Q: The target is a transcriptional repressor from Eubacteriales, possibly a single domain of it: MEDFEMLLKEKGYRLTEQRQIILNVMLESMGEHLSIKEIWEIARKKDSTLGISTVYRTLKIMAEIGIVTDFDKKDELNKYELNTDEKNFIHPHLICMRCGKIIGIQENLLIGNPKVKIYNKYNFKIEDIRIKCYGFCEKCDEESIKNVK

The starting design is a 70-residue minibinder: ETVDVTYKVTVEVDGKIYKFKGKVKVKDKDGKPKDYKATLLNATKINEDFVAVIVDVDGQRFLNLFRLKQ

Structure prediction before any mutation:
Amino acid sequence: MEDFEMLLKEKGYRLTEQRQIILNVMLESMGEHLSIKEIWEIARKKDSTLGISTVYRTLKIMAEIGIVTDFDKKDELNKYELNTDEKNFIHPHLICMRCGKIIGIQENLLIGNPKVKIYNKYNFKIEDIRIKCYGFCEKCDEESIKNVK
Amino acid sequence: ETVDVTYKVTVEVDGKIYKFKGKVKVKDKDGKPKDYKATLLNATKINEDFVAVIVDVDGQRFLNLFRLKQ
Repeated sequence: MEDFEMLLKEKGYRLTEQRQIILNVMLESMGEHLSIKEIWEIARKKDSTLGISTVYRTLKIMAEIGIVTDFDKKDELNKYELNTDEKNFIHPHLICMRCGKIIGIQENLLIGNPKVKIYNKYNFKIEDIRIKCYGFCEKCDEESIKNVK
Repeated sequence: ETVDVTYKVTVEVDGKIYKFKGKVKVKDKDGKPKDYKATLLNATKINEDFVAVIVDVDGQRFLNLFRLKQ
């Protein structure tokens, strides 16, 4: 069984404390779509000497190994996400306050999954996360929109 | 100021038992040799390929990632 250190070694890289910190950031940010700068800001809280170039190089290695998805190839954004199953995505339900229509969001649009982070910080094992968003569907919001013409 | 500690943990993922071996650098305030015990605190399946673990060694917490497939 291969851990992170052995996965790095297979690609010719060594585990360093700074590379471990970056792994920890990604594991605690499961389900989040983060820029290199955002990851760097979190990582430097644990090691203020950690440079942004170290973050970039480590994320490229992690993408090579298959631990993260590198979105640079798709459209510029320098965004990275921990590769995770859809079961770890949180799918909100939208509830219309006027008619009661319920819309299930199929994509992970709003919120990361904090299971690892919350256990690490609070010793609480999250089994289920449910999010309900209350508002108005297009039809029921129609009255407010009519006044803005 | 750090000591390399090798640990072994047994993790259950989706009803299957895995035995993992890892290594961490533990801060040693005294600088003297002592036996360190490692305790598995949590295992979180990331996907079909990886599991994230949290290990306690001498009151310090360490995260690691293990590949599930051989």

How does it sit?

A: All structures and outcomes here are computed predictions, not laboratory measurements. The binder's fifth strand pairs with the target's N-terminal stretch, Leu65 and Arg67 making backbone hydrogen bonds to target Phe4 and Glu2. Binder Phe50, Ala52, Leu63 and Leu65 cover a hydrophobic patch formed by target Leu7, Leu23, Leu27 and Ile67.

Q: What does E48P/L63H/L65I do?

A: It is superior by the score and becomes the parent sequence. Pro48 removes a negative loop charge near target Asp85, plausibly easing repulsion. His63 keeps the leucine's contacts, while Ile65 retains the backbone pairing and also reaches target Leu27. No single replacement can take the credit.

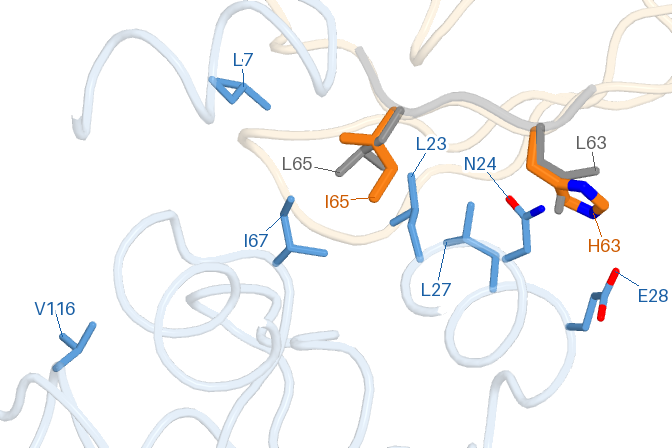
L65I and L63H near target Leu23, Leu27, Glu28 and Ile67, with old side chains gray, new ones orange and target residues blue. Throughout, dashed lines are the polar contacts of just the one model drawn; the text counts only contacts that most of the models share.

Q: And F20G/K21F, in the second strand?

A: This variant is superior by the score and is carried forward. Gly20 and Phe21 only graze the target, but binder Lys19 gains a backbone hydrogen bond with target Met1, and binder Val11 packs against that methionine. Removing the ring at position 20 may let the target's terminus settle in.

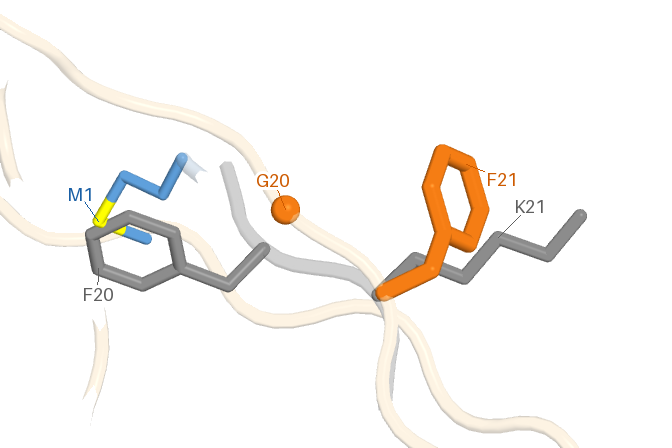
K21F and F20G beside target Met1.

Q: How does F50Q/R67P/Q70L fare?

A: By the score it is far inferior, and no reliable pose emerges. In the parent sequence, Phe50 lies against target Leu7 and Ile67, Arg67 forms salt bridges with target Glu2 and Glu10, and Gln70 has no stable contact. Proline lacks both the charge and a backbone NH, and glutamine probably suits the hydrophobic patch poorly.

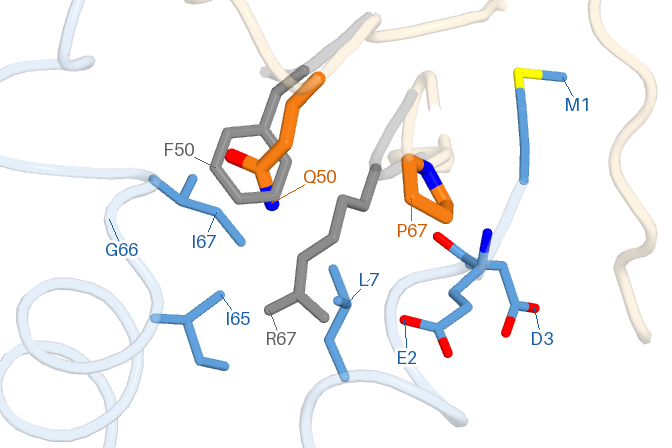
F50Q and R67P overlaid on the earlier pose, near target Glu2, Leu7 and Ile67.

Q: What about F50S/N64M/R67S?

A: It is far inferior by the score and cannot be placed with confidence. Serines are probably too small to replace the ring and the long charged chain. Methionine also lacks the amide of binder Asn64, a residue that hydrogen-bonds to target Asp3 and the Phe4 backbone.

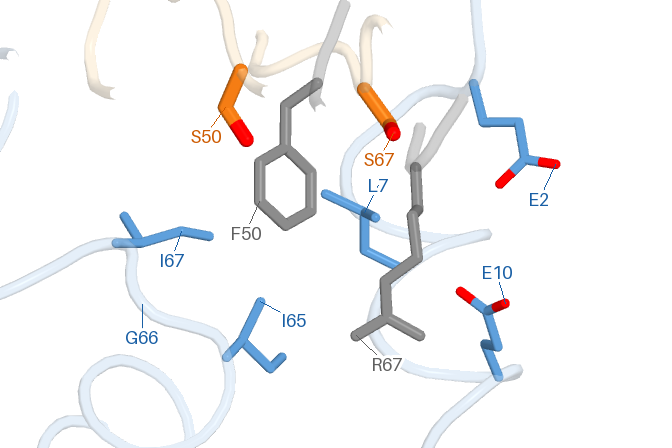
R67S and F50S near target Glu2, Leu7, Glu10 and Ile67.

Q: What comes of G20F/H63A/N64D?

A: The result is far inferior by the score. Asp64 puts a negative charge beside target Asp3, a likely repulsion. Ala63 gives up a hydrogen bond to target Glu28, and with Phe20 restored, binder Val11, Tyr18 and Lys19 lose their hold on target Met1.

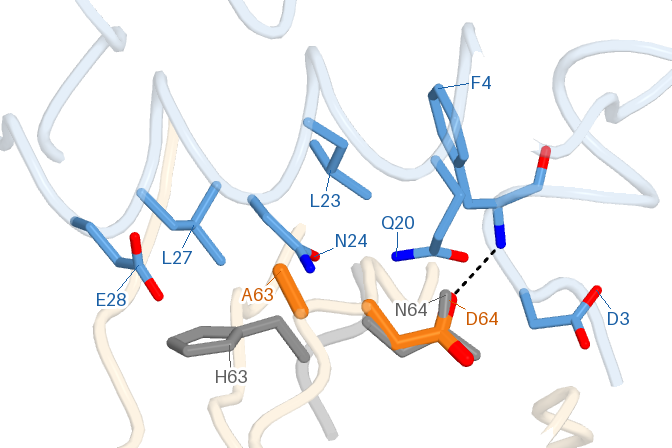
H63A and N64D near target Asp3, Phe4, Asn24 and Glu28.

Q: And H63N/I65R?

A: Far inferior by the score, with no dependable pose. Binder Ile65 nestles among target Phe4, Leu23 and Ile67, where burying arginine's charge is presumably costly. The effect of replacing His63 cannot be separated out.

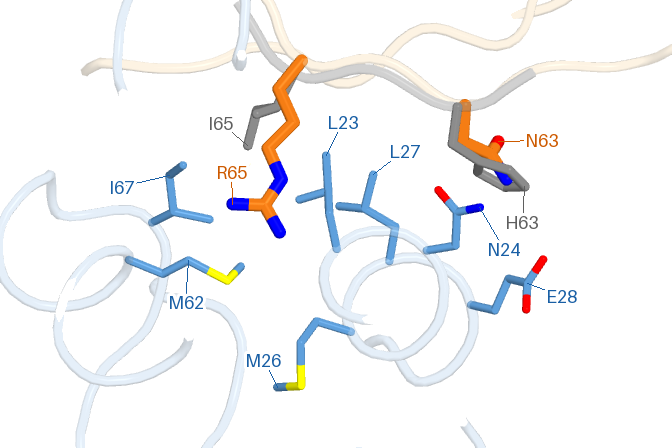
I65R and H63N overlaid on the earlier pose, near target Leu23, Leu27, Glu28 and Ile67.

Q: Where does F21E/N64H land?

A: The score marks it as far inferior. Position 21 hardly meets the target either way, whereas His64 loses the asparagine's hydrogen bonds and merely brushes target Asp3, making it the likelier cause.

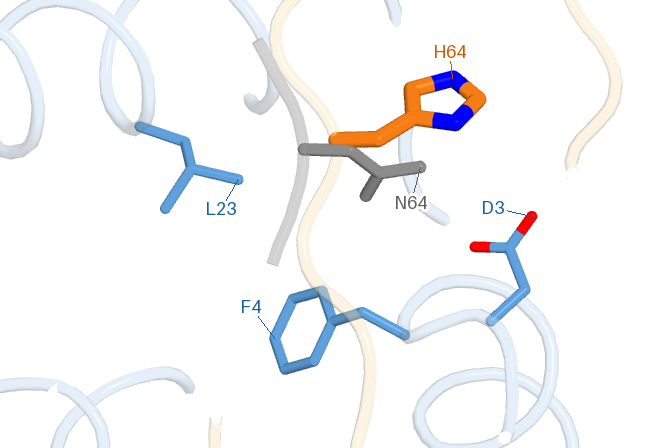
N64H near target Asp3, Phe4 and Leu23.

Q: What does Y18W/A52G change?

A: The score is about level, and the parent sequence stays. Trp18 rests against target Met1 as the tyrosine does, while Gly52 gives up contact with target Leu27. Either both replacements matter little or they offset each other.

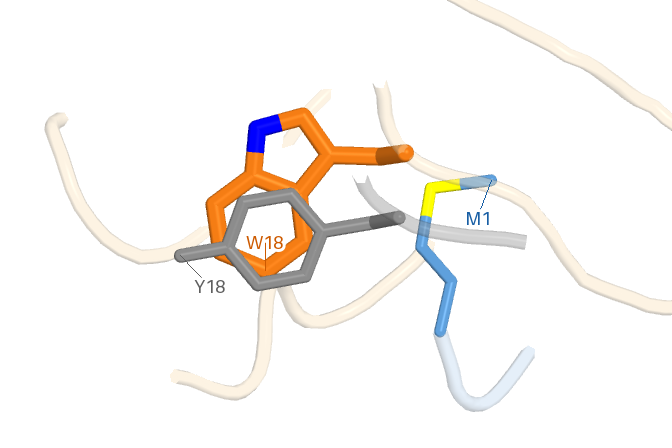
Y18W beside target Met1.

Q: How about V9I/N64S?

A: It is inferior by the score. Either side chain at position 9 only skims target Met1. Ser64 is polar but perhaps too short: the hydrogen bonds to target Asp3 and Phe4 vanish, and neighboring binder His63 loses contacts with target Gln20 and Asn24.

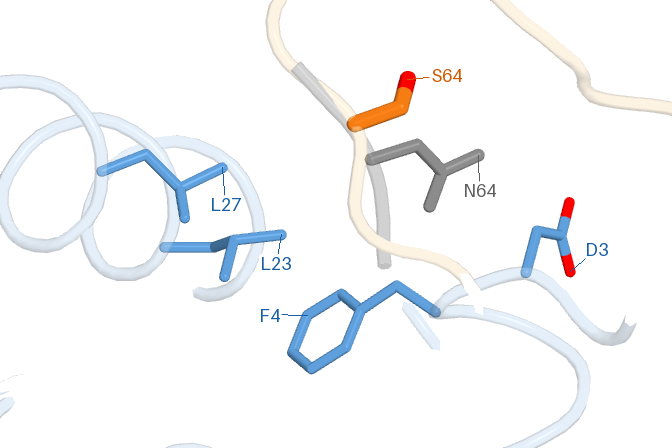
N64S near target Asp3, Phe4 and Leu27.

Q: And F21E/H63A?

A: It roughly ties by the score and is not kept. Glu21 stays peripheral, and Ala63 retains only the backbone hydrogen bond to target Gln20. The histidine's side-chain contacts therefore look dispensable, and suspicion grows on position 64 in the earlier variants containing F21E or H63A.

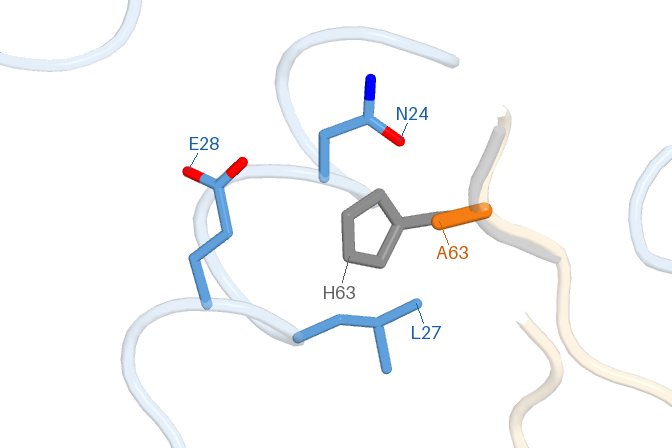
H63A near target Asn24, Leu27 and Glu28.

Q: What happens with K19F/I65K?

A: This pair is far inferior by the score, and its placement is uncertain. Lys19 binds target Met1 through its backbone, which phenylalanine could in principle preserve. Lys65 seems the greater problem, again bringing charge into the hydrophobic patch.

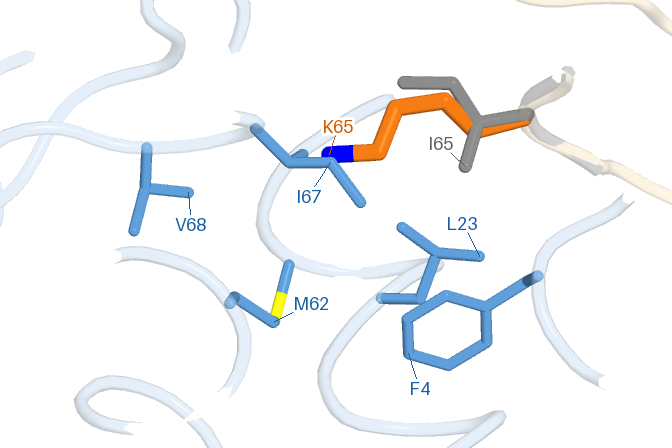
I65K overlaid on the earlier pose, near target Phe4, Leu23 and Ile67.

Q: How does K45R/N64M compare?

A: By the score, far inferior. Position 45 has no lasting target contact before or after. Met64 trades the hydrogen bonds to target Asp3 and Phe4 for a glancing touch on target Leu27, which probably explains the drop.

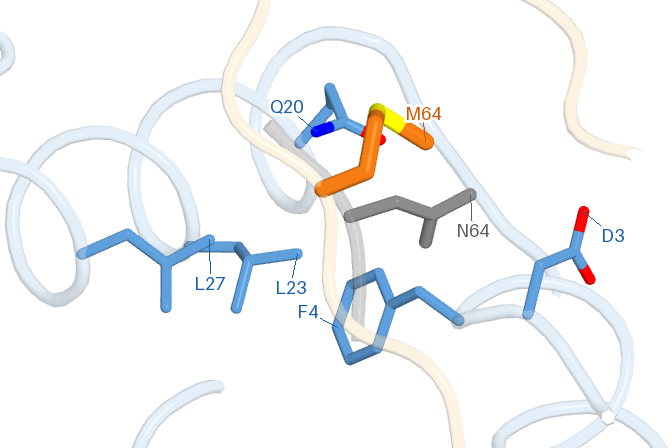
N64M near target Asp3, Phe4 and Leu27.

Q: What about F50Y/H63L/I65L?

A: It is far inferior by the score, and the pose changes. Leu65 pairs with target Glu2 instead of Phe4, Leu63 contacts only target Leu27, and Tyr50 leaves target Ile67 and hydrogen-bonds to Glu10. Both leucines fit the original pairing in the starting design, so tyrosine's hydroxyl may drive the shift.

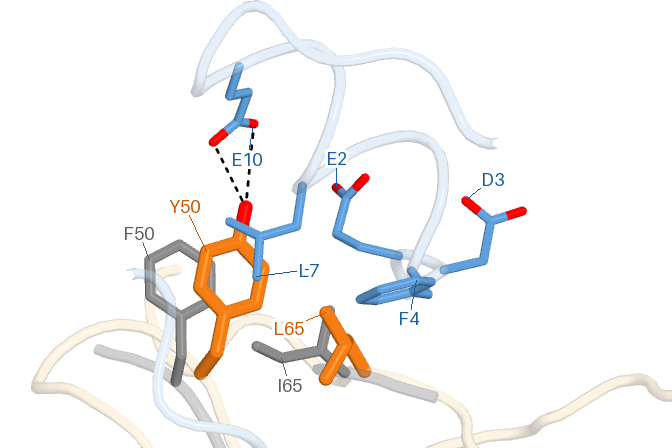
I65L and F50Y near target Glu2, Phe4 and Glu10, with the old binder overlaid on the new pose.

Q: And K19H/F66L?

A: That variant is inferior by the score. His19 loses the backbone hydrogen bond with target Met1, and the smaller Leu66 touches target Met1 and Asp3 but no longer Glu2. Both suggest a looser predicted grip on the terminus.

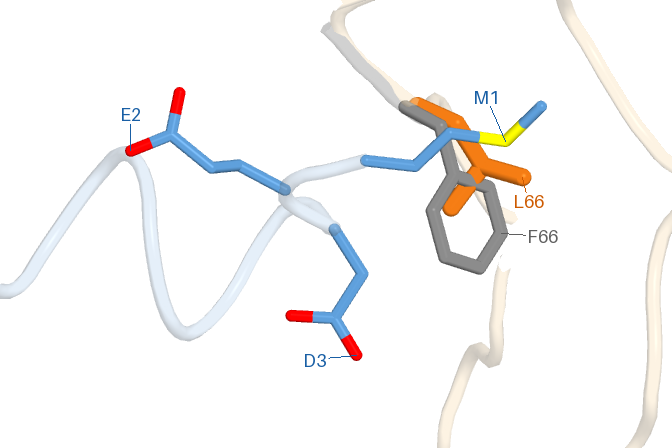
F66L beside target Met1, Glu2 and Asp3.

Q: What does K23L/D49Q do?

A: It is superior by the score and becomes the parent sequence. Where Lys23 makes only faint contact, binder Leu23 packs against target Glu5 and forms a backbone hydrogen bond to target Asp3. Binder Lys25 also reaches target Leu15 and Thr16, though binder Phe50 sheds some packing. Position 49 stays off the interface, but removing its charge might help near this acidic surface.

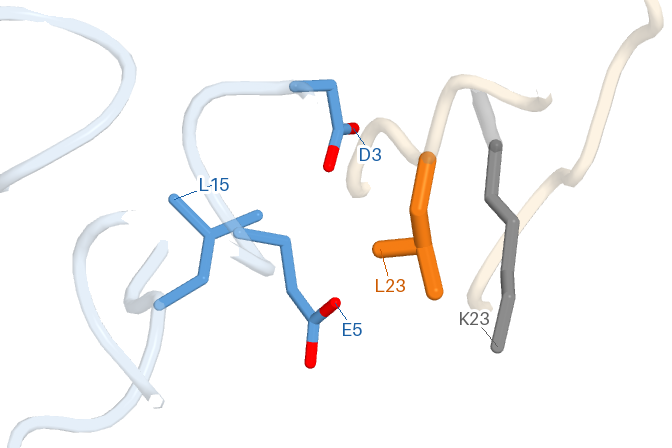
K23L near target Asp3, Glu5 and Leu15.

Q: How does T2L/V9K fare?

A: The score rates it far inferior. Val9 now packs against target Met1 in the parent sequence, and Lys9 loses that contact, while Leu2 loses only a faint one with target Glu17. A charge probably disrupts the nonpolar seat for the methionine.

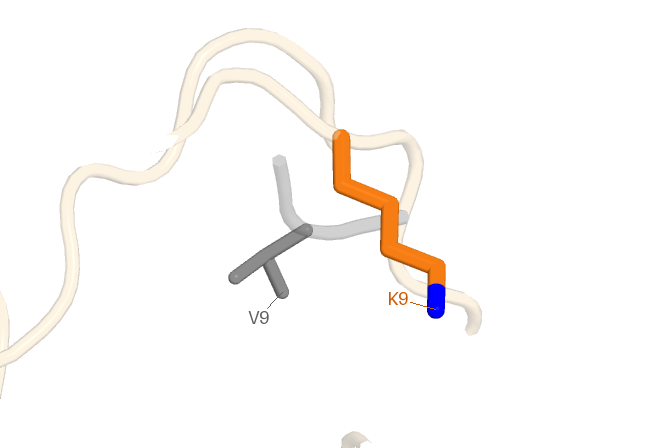
V9K with the old binder overlaid on the new pose and no target residue close enough to draw.

Q: Which design is best overall?

A: The one carrying F20G/K21F/K23L/E48P/D49Q/L63H/L65I, far superior to the start by the score and with a confidently predicted interface: ETVDVTYKVTVEVDGKIYKGFGLVKVKDKDGKPKDYKATLLNATKINPQFVAVIVDVDGQRFHNIFRLKQ

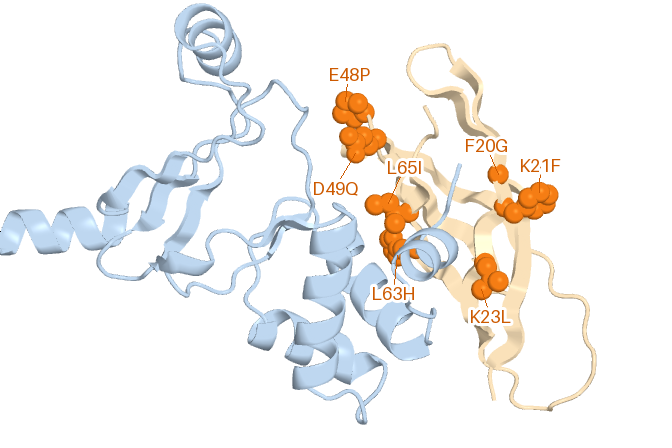
The final complex, with the target pale blue, the binder pale orange and side chains that differ from the start as orange spheres.

Q: What does this target want from a binder?

A: The predictions favor a strand paired with target Glu2 and Phe4. On the binder, that strand carries Asn64 for hydrogen bonds, Ile65 for the hydrophobic patch, aromatic Phe66 along the terminus and positive Arg67 facing the glutamates, with Phe50 alongside. They also favor nonpolar binder residues at 9, 11 and 18 around target Met1, and Leu23 against target Glu5. Binder position 63 appears more forgiving.

Because replacements come in groups, these assignments are inferences. The predictions argue against charge at binder positions 9 or 65, polar groups at 50, and giving up Asn64 or Arg67.